# Minibinder mutations against bacterial Cys-tRNA(Pro)/Cys-tRNA(Cys) deacylase

The target was the bacterial Cys-tRNA(Pro)/Cys-tRNA(Cys) deacylase.

Target sequence: MSNKTAKTNAVRILDTNNISYELREYEVDEEHIDALHVANSLSVNPEGIYKTLVLKGNVEPFLVAVIPANTHLDMKKFAKVSGNKNCEMLPLKDLLNVTGYIRGGCSPIGMKKQFPTYIEELAILQDQICISAGKRGLQIILNPEDLKNLIEAKFEDITQFDS

Starting binder: SSSEEDEEILKILKRIKRRLMRMLRFLEEAEDEDEDEEGKKGKKKKKKKNKRRWILILLLRAKQRDLFRRRR

Folding the sequences together gives this model.
Amino acid sequence: MSNKTAKTNAVRILDTNNISYELREYEVDEEHIDALHVANSLSVNPEGIYKTLVLKGNVEPFLVAVIPANTHLDMKKFAKVSGNKNCEMLPLKDLLNVTGYIRGGCSPIGMKKQFPTYIEELAILQDQICISAGKRGLQIILNPEDLKNLIEAKFEDITQFDS
Amino acid sequence: SSSEEDEEILKILKRIKRRLMRMLRFLEEAEDEDEDEEGKKGKKKKKKKNKRRWILILLLRAKQRDLFRRRR
């Protein structure tokens, strides 16, 4: 192991699938765990920092959206592409039980179960994007097409880009 | 990566291009209407959104160029 940080489930999955990635550590500020603070701490382009959101749908009980941290999920677009009439955010109290991750450390890789997952299509414009490694203080930098294929996600138009 | 994966990416890039160009056109129309009477804070926020969209268009063209080079 060349990485001194303990491997998370997300990182183990990347290694098992021979996916190229980089790890970045940042100092956790429990009062500022939002993605923009993470971008500043990592000195990375905010356009490449992605947050993972978990939702409930009326057809699909759990759904995952991976979007730029400086954007907001468009609920109508997301419901349509995921085949639901309406969707709502998963309550934070349920996040650990559903995904196995806590707030500020939710990775789209290595959740407890496979959920339908959608990545904002603008991601393909980046050579690399930054996502949670599955614990606070640790980020994964990887190619968005590799991520999409690994987690069987779809690239879709799901953000409030125009607002 | 196969040519089928490249074709899928090209389709997504075309979709993104239409999305970005539509948004850029809407912002230009709104800017013309507000330019004479908007406050400084509102105008500064619109300029920041336009700059972000232009950066994305440049990245889109770079990605398209890279895909065309790989197909040669």
């Amino acid at each position: 192991m060349s990485n001194k940080t303990a491997k998370t489930n997300a990182v183990r999955i990347l290694d098992t699938n021979n996916i190229s990635y980089e790890l970045r550590e940042y100092e956790v500020d429990e009062e500022h765990i939002d993605a923009l603070h993470v971008a500043n701490s990592l000195s990375v382009n905010p356009e490449g920092i992605y947050k993972t959101l978990v939702l409930k749908g009326n057809v699909e009980p759990f759904l995952v959206a991976v979007i730029p941290a400086n954007t907001h999920l468009d609920m109508k677009k997301f419901a349509k592409v995921s085949g639901n009439k309406n969707c709502e955010m998963l309550p934070l109290k349920d996040l650990l039980n559903v995904t196995g991750y806590i707030r500020g450390g939710c990775s789209p890789i290595g959740m407890k179960k496979q959920f339908p997952t959608y990545i904002e299509e603008l991601a393909i414009l980046q050579d690399q994007i930054c996502i949670s490694a599955g614990k606070r203080g640790l980020q994964i930098i990887l190619n968005p097409e590799d991520l999409k294929n690994l987690i069987e996600a779809k690239f879709e138009d799901i953000t409030q880009f125009d607002s | 990566s196969s040519s089928e994966e490249d074709e899928e990416i090209l389709k997504i890039l075309k979709r993104i291009k239409r999305r970005l160009m539509r948004m850029l056109r809407f912002l230009e129309e709104a800017e013309d209407e507000d330019e004479d009477e908007e406050g400084k804070k509102g105008k500064k926020k619109k300029k920041k959104k336009n700059k972000r969209r232009w950066i994305l268009i440049l990245l889109l063209r770079a990605k398209q160029r890279d895909l065309f080079r790989r197909r040669r």

All structures and binding effects here were computed, not measured, so however reasonable they look, they remain predictions.

## Around the target's F161 and L125

The first trial was R53K, in the binder's second helix, where the arginine lay against target F161 and hydrogen-bonded to its backbone. Predicted affinity was essentially unchanged, and the starting design remained the parent sequence. Lysine kept the packing without the hydrogen bond, which suggested that the bond contributed little.

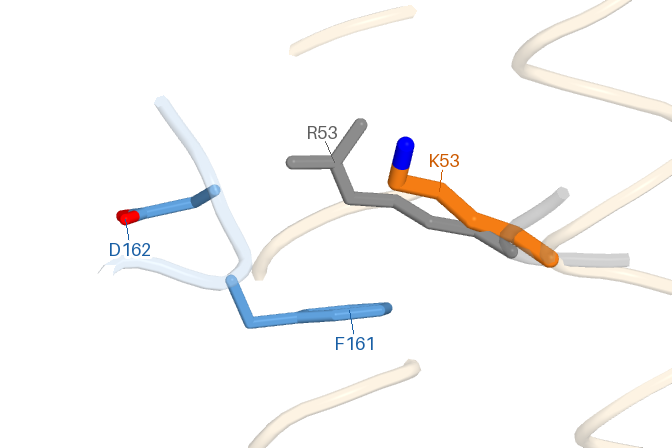
R53K beside target F161 and D162, with the old side chain in gray, the new one in orange and target residues in blue. In every panel, a dashed line is a polar contact in that particular model; only those that persist from model to model count as bonds in the text.

L60F enlarged a second-helix leucine that rested on target L125. By the model, the variant was about as likely to bind, and it was not kept. Phenylalanine met the same L125, while binder L56 lost touch with it, so the extra bulk apparently just redistributed the packing.

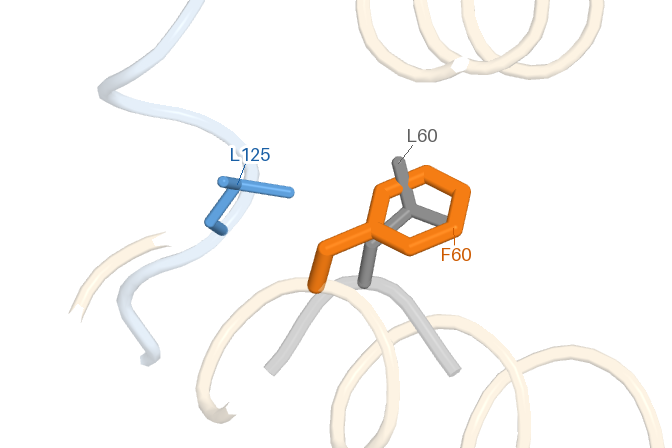
L60F next to target L125.

## The acidic patch and the interface edges

R19N replaced a first-helix arginine that formed salt bridges with target E120, E121 and D157 and a hydrogen bond with T159, despite lying near the positive K77. Predicted affinity fell. Asparagine only grazed target D157 and F161, probably being too short, and lacking the charge, to engage this acidic patch.

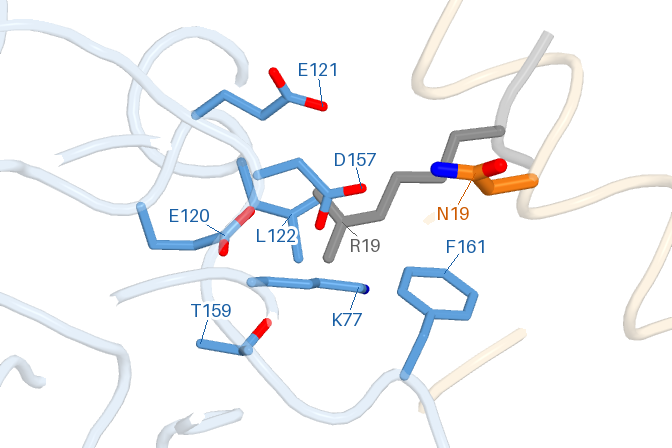
R19N among target K77, E120, E121, L122, D157, T159 and F161.

In the second helix, L56I altered a leucine that touched both target L125 and F161. The model saw no real difference in binding, and the parent sequence stood. Isoleucine retained only F161, so the contact with L125 seemed dispensable from this position.

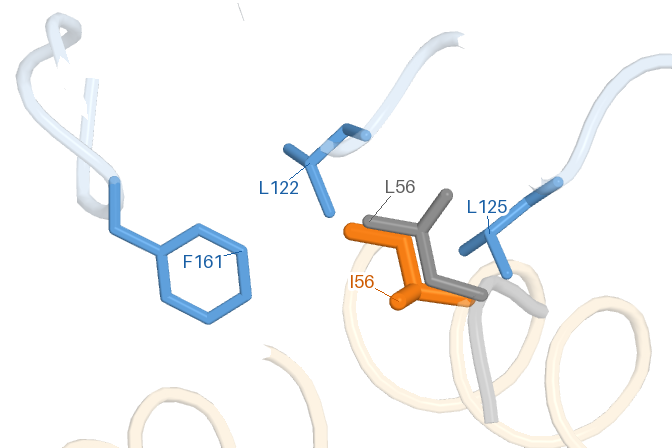
L56I with target L122, L125 and F161.

E8Q neutralized a first-helix glutamate that was paired with target K148. Predicted affinity held level, and the mutation was left out. Glutamine hardly reached K148, but a salt bridge at an interface edge competes with water and may have been worth little.

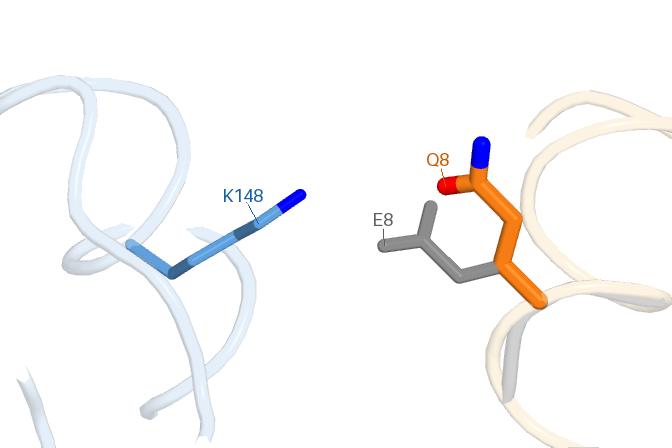
E8Q opposite target K148.

## The first helix along I124 and the acidic patch

L13F put an aromatic ring in place of a leucine that sat against target I124. Predicted affinity was higher, and this variant became the parent sequence. Phenylalanine spanned target I124 and L125, and the binder settled into a different pose. Binder R19 now also lay on target L122, L58 on L125 and K51 on F161, while the salt bridge from binder R52 to target E47 was among the contacts lost. Fuller coverage of the hydrophobic patch was the likely benefit, though the ring's share could not be separated from that of the shift.

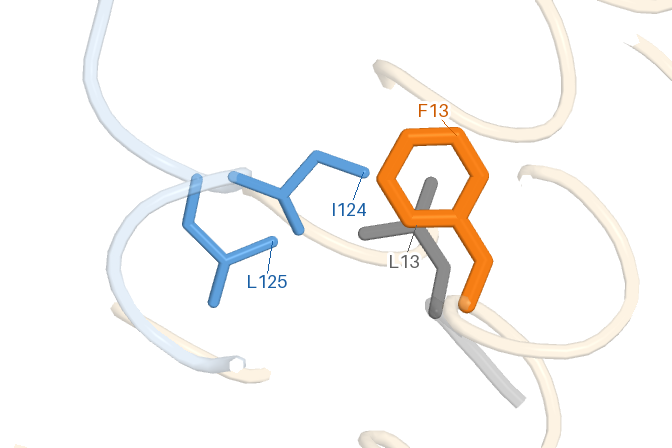
L13F against target I124 and L125.

On the new parent sequence, R19M removed the arginine that bridged target E120, E121 and D157 and leaned on L122. This variant was far less likely to bind, by the model, which could not place it reliably on the target. Methionine is long and flexible but uncharged, so reach alone appeared insufficient here.

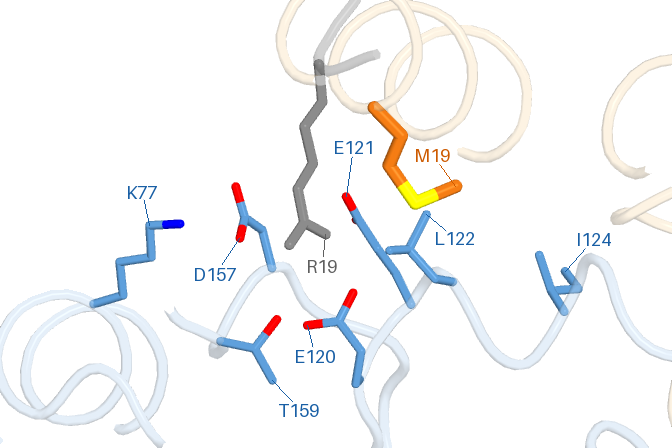
R19M laid onto the earlier design's pose, near target E120, E121, L122 and D157.

R19K exchanged the same arginine, with its hold on the acidic patch, for another positive residue. Predicted affinity was lower. In a shifted pose, lysine still engaged target E120, D157 and T159 but missed E121 and L122. Its single amino group presumably could not cover as much of the patch as arginine's broad guanidinium.

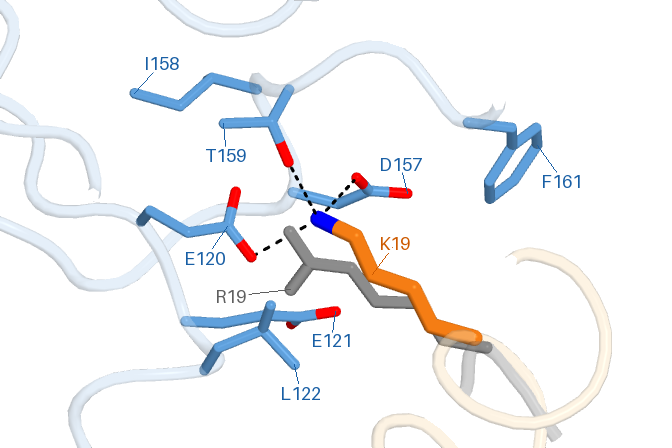
R19K, with the old binder laid onto the new pose, near target E120, E121, L122, D157 and T159.

One helical turn away, R15K changed an arginine that formed salt bridges with target E121 and E156 and hydrogen-bonded to the backbone of F155. The model rated the variant less likely to bind. Lysine kept only E121, and binder I12 came away from target I124 and F155. The arginine may therefore have helped seat this stretch of helix.

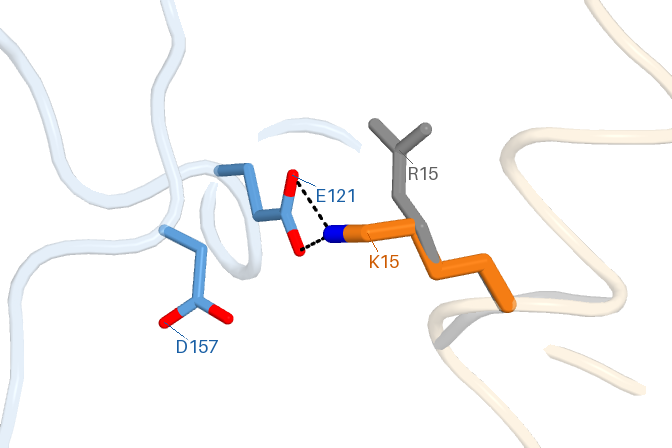
R15K, with the old binder laid onto the new pose, beside target E121 and D157.

R19Y brought a tyrosine to the site where arginine met the target's carboxylates and T159. Predicted affinity dropped sharply, and no dependable binding pose emerged. A bulky neutral ring, even with a hydroxyl, was probably a poor partner for clustered negative charge.

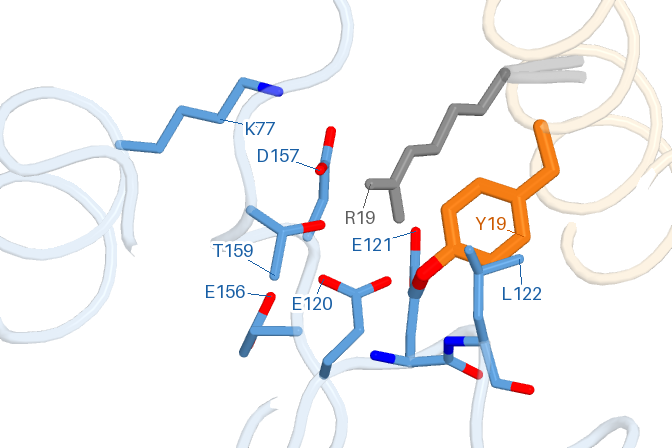
R19Y with target K77, E120, E121, L122, E156, D157 and T159.

## The L125 patch and outlying positions

L58M changed the second-helix leucine that had rested on target L125 since L13F. The variant was more likely to bind, by the model, and L13F/L58M became the parent sequence. Methionine stayed on L125, and binder W54 gained a contact with target L122. The unbranched, flexible side chain may have let the helix fit more snugly against these leucines.

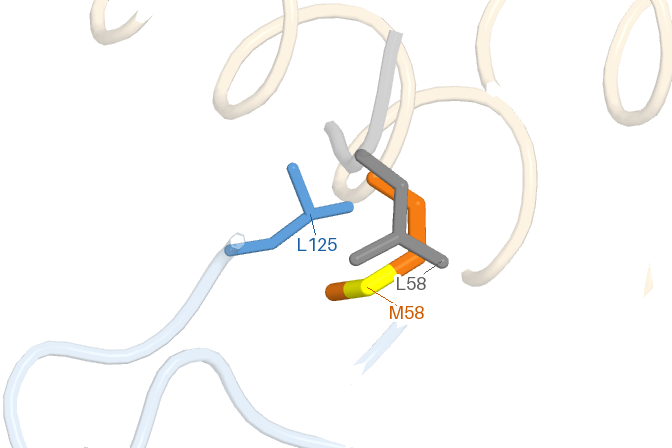
L58M next to target L125.

L24R introduced a charge at a first-helix position that had no lasting contact with the target. Predicted affinity was much lower. The arginine made no stable contact either, and small changes elsewhere, such as binder R65 no longer packing on target Q126, did not explain so large a loss. The leucine may have supported the binder's own fold.

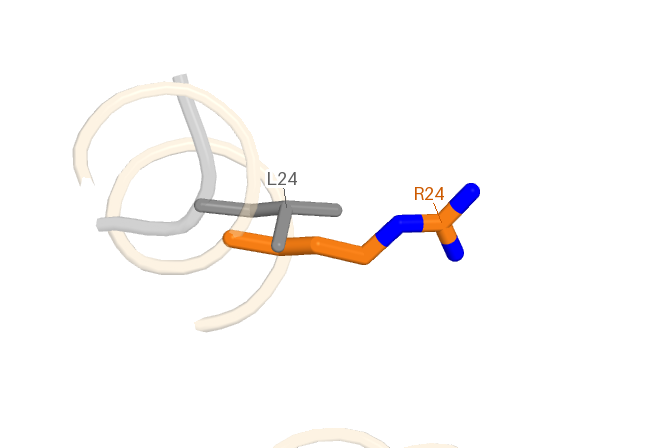
L24R, with no target residue near enough to be drawn.

K48L made the opposite kind of swap, charged to hydrophobic, at a second-helix lysine that also stayed clear of the target. The modelled likelihood of binding hardly moved, and the parent sequence was retained. Leucine likewise found no partner, which probably explained the indifference.

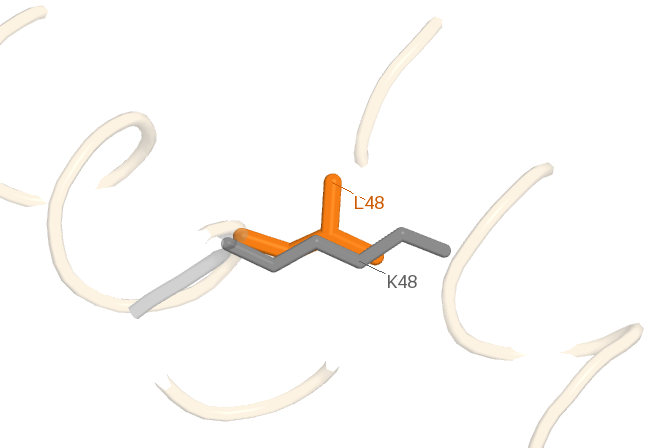
K48L, too far from the target for any of its residues to be shown.

I16V trimmed a first-helix isoleucine nestled among target E121, L122, I124 and L125. Lower predicted affinity followed. Valine kept the other contacts but fell short of L122, suggesting that the missing carbon had helped fill the center of the interface.

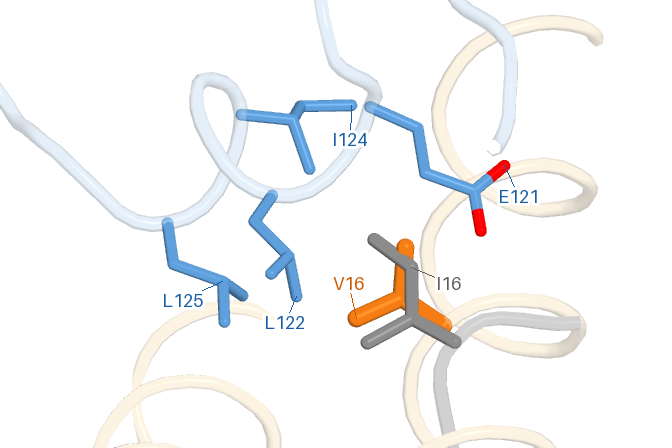
I16V surrounded by target E121, L122, I124 and L125.

Near the binder's N-terminus, E5Q replaced a glutamate that hydrogen-bonded to target N149 while sitting close to the like-charged E145. Predicted affinity stayed about the same, and the mutation was not adopted. Glutamine made no persistent contact, so losing the bond and relieving the repulsion may have offset each other.

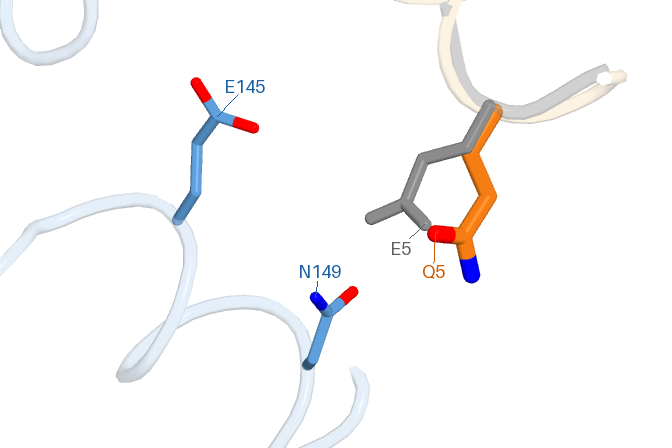
E5Q near target E145 and N149.

A62G removed the methyl group of a second-helix alanine that only brushed target L125. The model made this variant much less likely to bind. Glycine still skimmed L125, while binder R65 moved its hydrogen bond from the backbone of target L125 to that of I124. These modest changes seemed too small to account for the loss, and glycine's tendency to destabilize helices was a plausible cause.

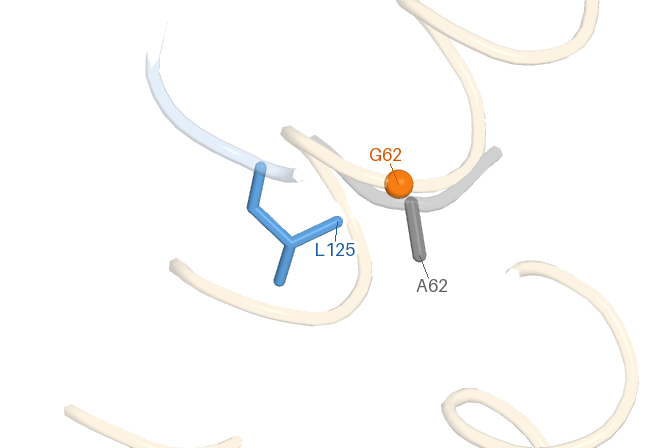
A62G beside target L125.

## The interface as a whole

The best design was L13F/L58M, which had a confidently modelled interface and much higher predicted affinity than the starting binder.

Final binder: SSSEEDEEILKIFKRIKRRLMRMLRFLEEAEDEDEDEEGKKGKKKKKKKNKRRWILIMLLRAKQRDLFRRRR

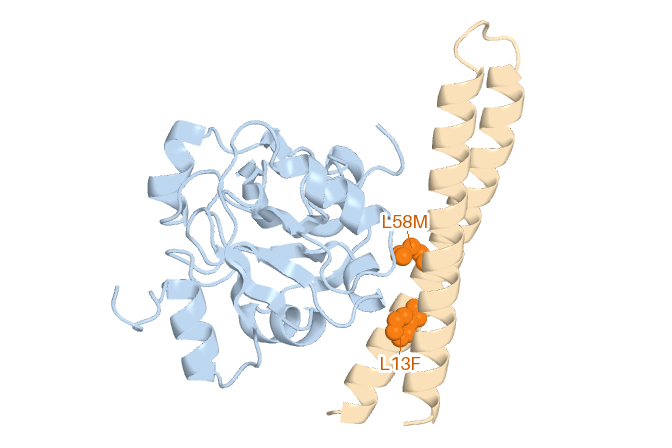
The final complex, with the target in pale blue, the binder in pale orange and the side chains that differ from the start as orange spheres.

The predictions favored close hydrophobic coverage of target L122, I124 and L125, with phenylalanine at binder position 13, isoleucine over valine at 16 and methionine at 58. Binder I12 and W54 extended this surface, while M23, F26, K51 and I55 lay against target F161, although none of these was mutated.

Beside that patch, the model favored arginine at binder positions 15 and 19, facing target E120, E121, E156 and D157. Lysine fell short at both, and neutral residues at 19 lowered predicted affinity, sharply so for methionine and tyrosine.

Edge contacts from binder E5 and E8 could be given up at little predicted cost. Having little or no target contact did not make a position free to change, however: position 48 tolerated leucine, but the predictions argued strongly against arginine at 24 and glycine at 62, possibly because the binder needed well-formed, well-packed helices to present its interface.